User: A lysine, set in a loop between a tyrosine and a pair of glycines, marks a site on a bacterial DUF1653 domain-containing protein. How does this antibody Fv engage it?

Target: MKLPEPLPGRYRHYKGGEYEVVGVARHSESDEQLVVYRCLYDNNSLWVRPLAMFLETVPVDGRELPRFERIRAELPG

Starting design: VH: QVQLVQSGAEVKKPGASVKVSCKGSGYTFEKYMIHWVRQAPGQRLEWIGEILALRDFIKYNQKFKGRVTLTVDISASTAYMELSSLRSEDTAVYYCARGPDRPDSDILAIWGQGTLVTVSS VL: DVVMTQSPLSLPVTPGEPASISCRSSQSLDYGIGYTKLNWYLQKPGQSPQLLIYGVSNRASGVPDRFSGSGSGTDFTLKISRVEAEDVGVYYCMQSYYGLITFGQGTKVEIK

Reply: That lysine, target K15, forms salt bridges with heavy-chain E50 and D106 and lies against heavy-chain M33. All structures and binding outcomes here come from computation, not measurement. Numbering runs sequentially along each chain, without an antibody scheme.

User: What happens in a trial of heavy-chain P103N with light-chain Y35L?

Reply: The pair is predicted to be neutral, so the starting design remains the running best. In CDR-H3, proline rests against target Y19 and Y41, whereas asparagine meets H13 and K15 and makes backbone hydrogen bonds to K15 and Y41. In CDR-L1, leucine keeps the tyrosine's contact with target P50 but loses R49. Gains and losses may cancel.

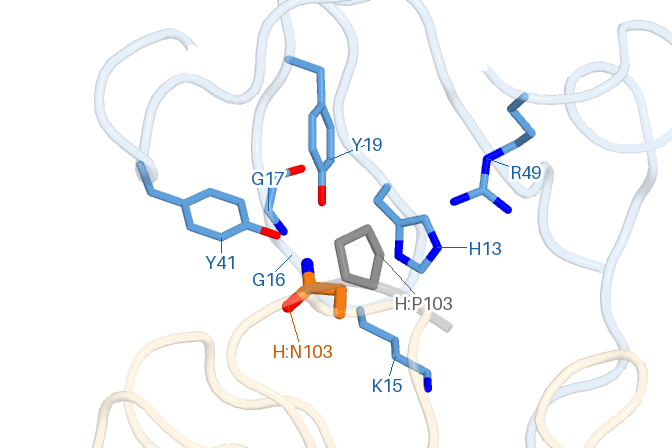
Heavy-chain P103N, with the old side chain gray, the new one orange and target residues, including H13, K15, Y19 and Y41, blue. Dashes in these pictures mark polar contacts in a single prediction; only those that persist from model to model count as bonds in the text.

User: What about light-chain Y98R?

Reply: Predicted affinity rises sharply, and this becomes the running best. The CDR-L3 tyrosine lies against target E56 and V58. Arginine instead hydrogen-bonds to target T57, including its backbone, rests on P59 and forms a salt bridge with E64. Its reach and positive charge probably suit this acidic stretch better than an aromatic ring does.

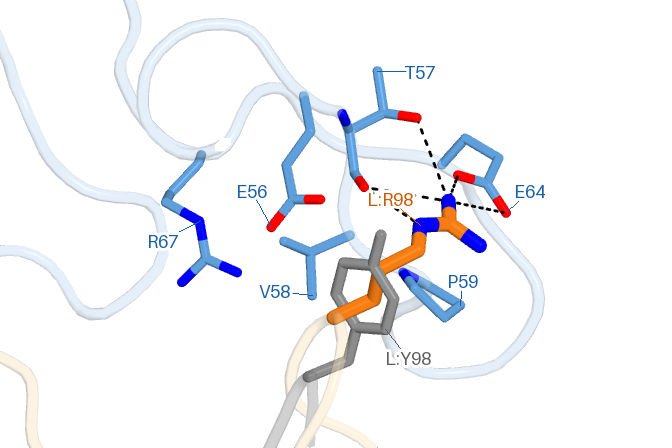
Light-chain Y98R beside target E56, T57, V58, P59 and E64.

User: How do heavy-chain R55W and F57E fare together?

Reply: Predicted affinity is far lower, and neither is kept. In the running best, the CDR-H2 arginine covers target G16, G17 and Y41, and the phenylalanine sits against Y14 and K15. The variant cannot be placed reliably, so its contacts are unknown. Tryptophan may be too bulky, or glutamate a poor substitute for a packed ring.

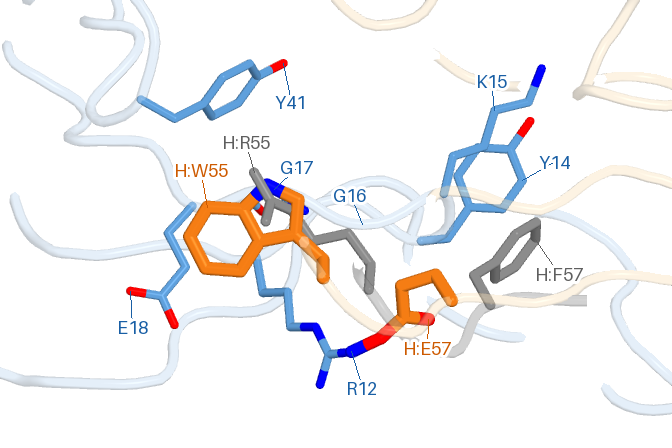
Heavy-chain R55W and F57E with target Y14, K15, G16, G17 and Y41.

User: And light-chain Y31P with R98Y?

Reply: They are predicted to destabilize the complex greatly, so the running best stands. They remove both the arginine that pairs with target E64 and a CDR-L1 tyrosine that touches target M53 and hydrogen-bonds to E56 and R67. Either loss could matter, but the modelled arrangement is too uncertain to show new contacts.

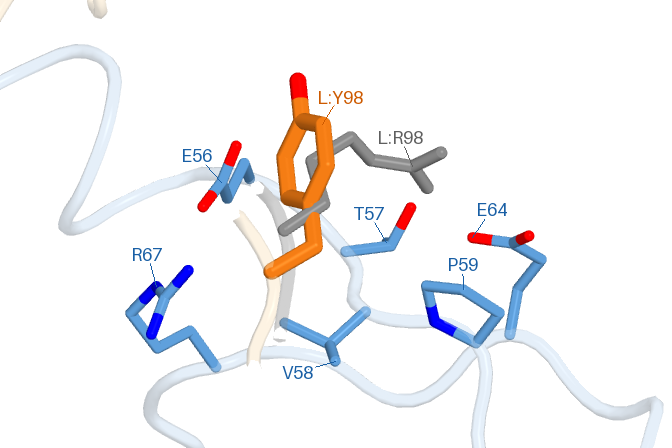
Light-chain R98Y near target T57, P59 and E64, with the variant superimposed on the earlier design's pose.

User: What does light-chain I33V do?

Reply: Predicted affinity is about the same, and isoleucine stays. Both residues at this CDR-L1 position touch target E32 and make a backbone hydrogen bond to it, so the extra carbon of isoleucine appears dispensable.

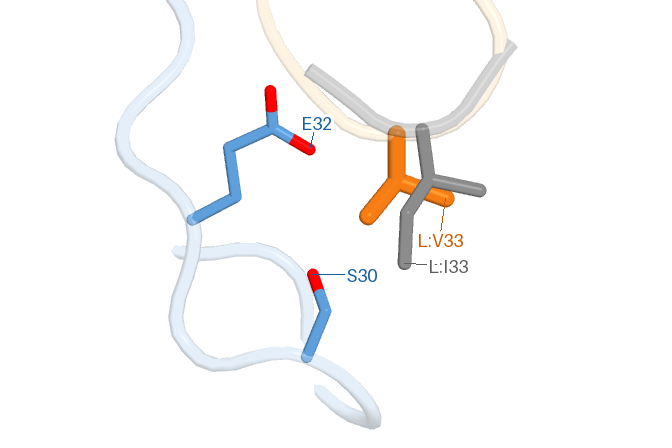
Light-chain I33V next to target S30 and E32.

User: And heavy-chain I58R?

Reply: This mutation is predicted to be neutral and is not carried forward. Isoleucine and arginine alike only graze target D61 from CDR-H2. The new positive charge forms no salt bridge there, which may be why it adds nothing.

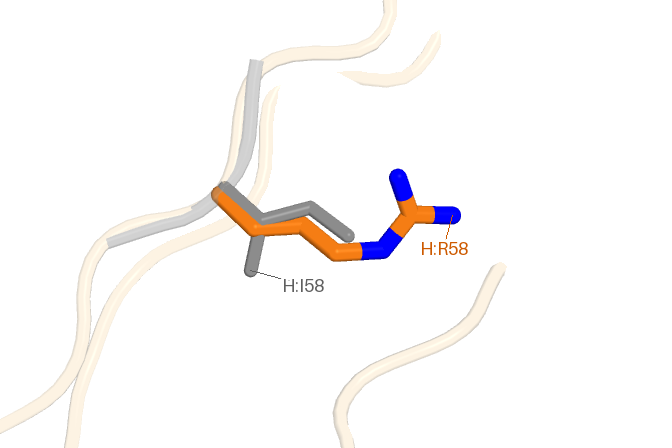
Heavy-chain I58R, with no target residue near enough to draw.

User: How does heavy-chain P103I compare?

Reply: Predicted affinity holds level, so proline remains. In the running best it contacts target Y19 and W47. Isoleucine instead lies against target H13, K15 and Y41, with backbone hydrogen bonds to the latter two. Asparagine makes the same backbone bonds, which suggests that this part of CDR-H3 can settle in different ways of similar merit.

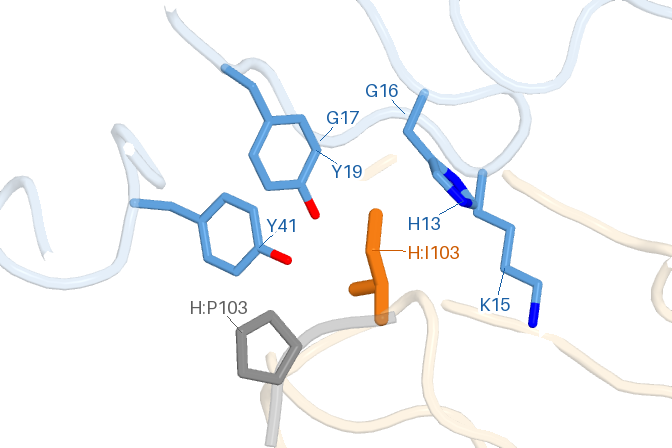
Heavy-chain P103I among target H13, K15, Y19 and Y41, with the old binder superimposed on the new pose.

User: What comes of heavy-chain R55F with R102D?

Reply: The pair is predicted to be beneficial, and both join the running best. Phenylalanine in CDR-H2 covers target G16, G17 and Y41 just as arginine does; glycines leave backbone exposed for a flat ring to lie on. Aspartate in CDR-H3 keeps the contact with target W47 and adds a salt bridge to R49. Reversing the charge near that arginine plausibly helps, but neither mutation is tested alone.

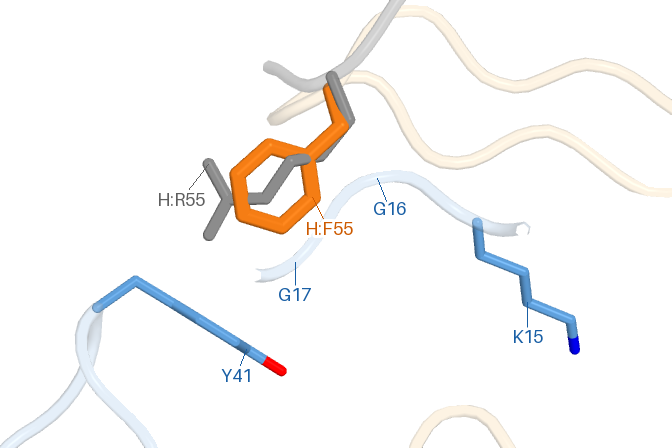
Heavy-chain R55F with target K15, G16, G17 and Y41.

User: What about light-chain Y97F?

Reply: Predicted affinity is essentially unchanged, and tyrosine is retained. Neither ring at this CDR-L3 position holds a lasting contact with the target, so the hydroxyl seems to matter little.

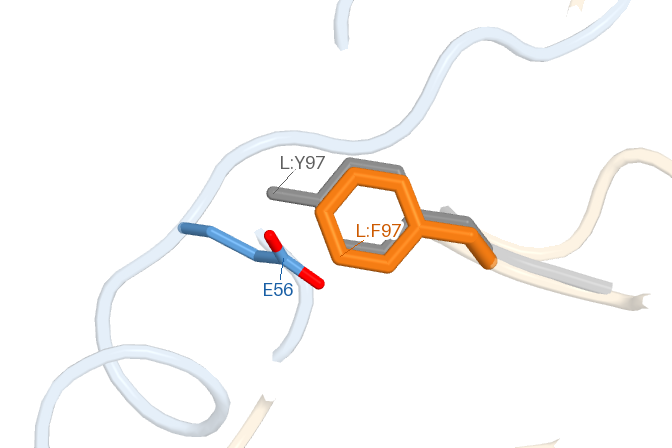
Light-chain Y97F near target E56.

User: And light-chain G99W?

Reply: Predicted affinity falls steeply, so the mutation is dropped. Glycine and tryptophan in this CDR-L3 spot both just brush target Y14, while heavy-chain K59 loses its contact with target V60. These contacts hardly explain so large a fall, though the bulky ring might disturb the loop.

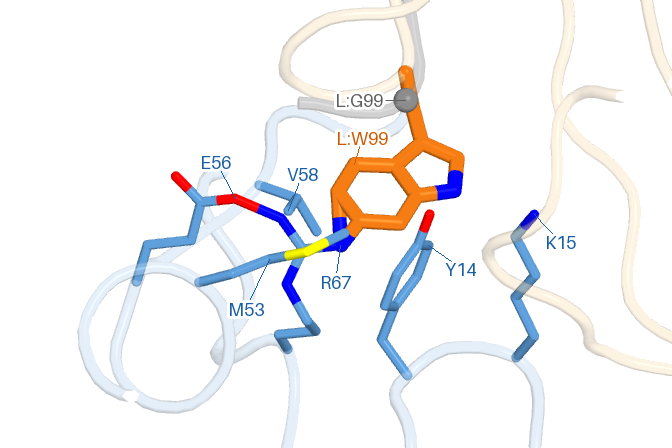
Light-chain G99W with target Y14, K15, V58 and R67.

User: What follows from heavy-chain F55V with light-chain R98Y?

Reply: The combination is predicted to be strongly deleterious, leaving the running best as it is. Valine still meets target G16, G17 and Y41. Tyrosine lies on target V58 and P59 but lacks the arginine's bonds to T57 and E64. That loss is a likely cause, given the earlier trial of light-chain Y98R alone, although valine may contribute.

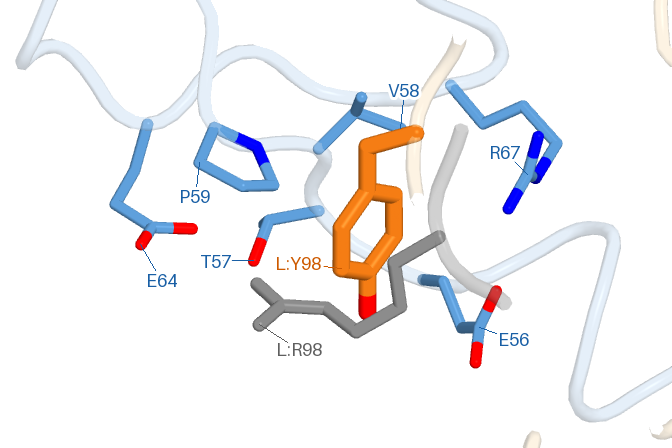
Light-chain R98Y beside target T57, V58, P59 and E64.

User: How about heavy-chain M33V with light-chain G99D?

Reply: Predicted affinity is higher, making this the running best. Where glycine scarcely reaches target Y14, aspartate presses against it, hydrogen-bonds to it and forms a salt bridge with target R67. In CDR-H1, valine gives up most of methionine's contact with target K15. The aspartate looks the likelier contributor, but the trial does not separate the two.

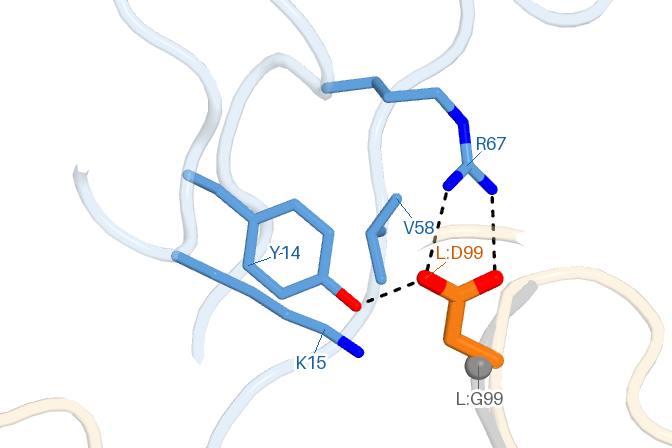
Light-chain G99D with target Y14, K15, V58 and R67.

User: What does heavy-chain D104S do?

Reply: It is predicted to destabilize the complex, so aspartate stays. That CDR-H3 residue forms salt bridges with target R49 and R67, hydrogen-bonds to H13 and touches M53. Serine manages only contact with target H13 and a hydrogen bond to R49. A neutral hydroxyl apparently cannot replace a negative charge between these arginines.

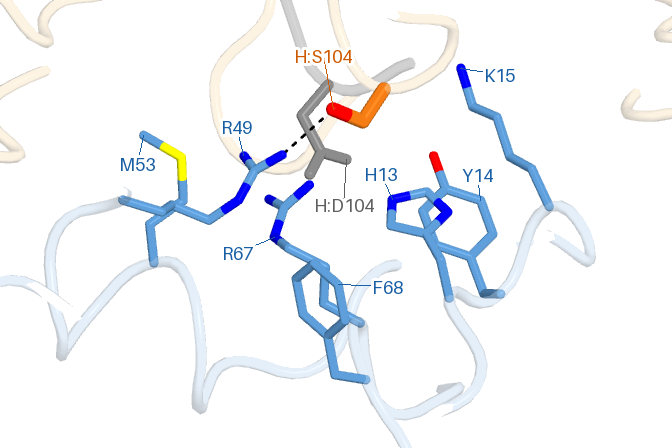
Heavy-chain D104S among target H13, R49, M53 and R67.

User: And heavy-chain S105W with light-chain D99W?

Reply: Predicted affinity is much lower, and both are set aside. The CDR-H3 position only skims target R49, before and after. The light-chain tryptophan rests on target P59, giving up the aspartate's bonds to Y14 and R67, and heavy-chain contacts with target V60 and D61 are lost too. Tryptophan at this light-chain position also fares badly alone, making it the main suspect.

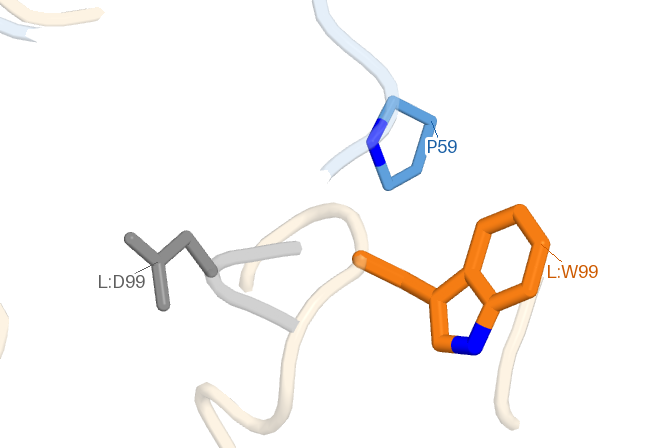
Light-chain D99W near target P59, with the old binder superimposed on the new pose.

User: How does light-chain L100F fare?

Reply: It is predicted to be neutral, and leucine is kept. The CDR-L3 leucine touches target P59, while phenylalanine finds no consistent partner, so that contact appears to count for little.

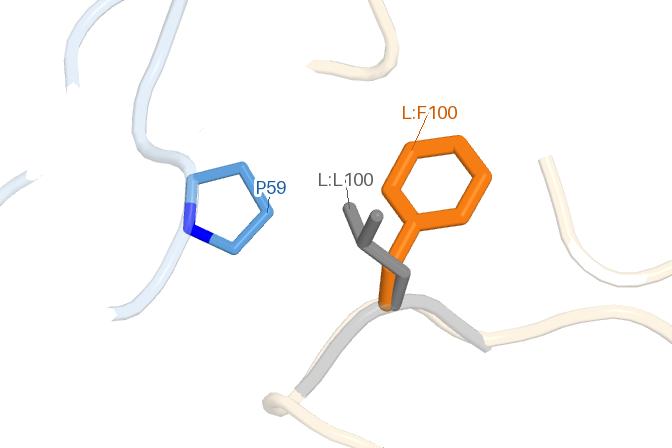
Light-chain L100F beside target P59.

User: What about heavy-chain K31S with L54I?

Reply: Predicted affinity stays about level, and the running best is unchanged. Serine loses the CDR-H1 lysine's salt bridge to target D42, and isoleucine loses the CDR-H2 leucine's contact with target Y41. Both interactions seem expendable; salt bridges exposed to water often contribute little.

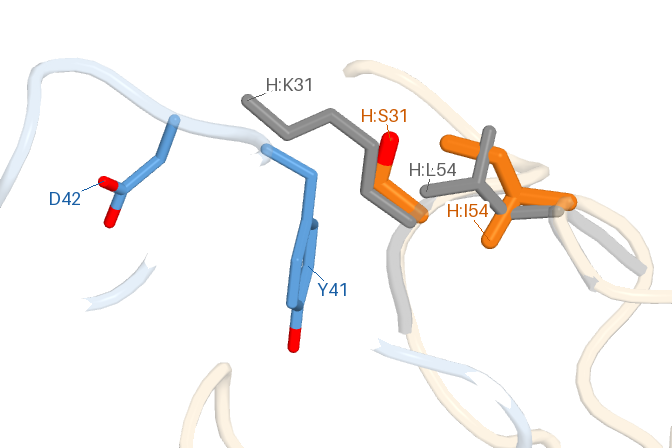
Heavy-chain K31S and L54I with target Y41 and D42.

User: Which design ranks highest overall?

Reply: It carries heavy-chain M33V, R55F and R102D with light-chain Y98R and G99D. Its predicted affinity is far higher than the starting design's, and its interface is modelled with confidence.

Sequence: VH: QVQLVQSGAEVKKPGASVKVSCKGSGYTFEKYVIHWVRQAPGQRLEWIGEILALFDFIKYNQKFKGRVTLTVDISASTAYMELSSLRSEDTAVYYCARGPDDPDSDILAIWGQGTLVTVSS VL: DVVMTQSPLSLPVTPGEPASISCRSSQSLDYGIGYTKLNWYLQKPGQSPQLLIYGVSNRASGVPDRFSGSGSGTDFTLKISRVEAEDVGVYYCMQSYRDLITFGQGTKVEIK

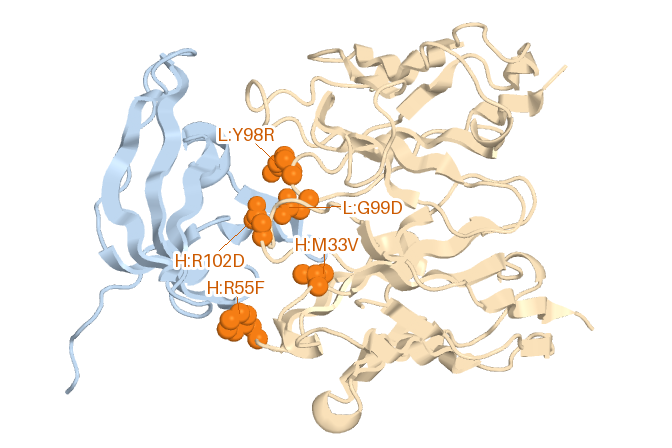
The whole final complex, with the target pale blue, the binder pale orange and side chains that differ from the start as orange spheres.

User: What does this target want from a binder?

Reply: The predictions favor well-placed complementary charges. The clearest cases are arginine at light-chain 98, reaching target T57 and E64, and aspartate at heavy-chain 104, between target R49 and R67. Aspartates at heavy-chain 102 and light-chain 99 engage the same basic patch, though each is supported only as part of a pair. Heavy-chain E50 pairs with target K15 but is never varied.

Around these charges, the favored design lays heavy-chain F55 and F57 over target Y14 to G17, and light-chain Y31 against target M53 and E56, though no trial isolates these rings. Heavy-chain 31, 54, 58 and 103 and light-chain 33, 35, 97 and 100 tolerate the replacements tried.

The predictions disfavor tryptophan at light-chain 99, tyrosine at light-chain 98, serine at heavy-chain 104, and tryptophan at heavy-chain 55 combined with glutamate at heavy-chain 57.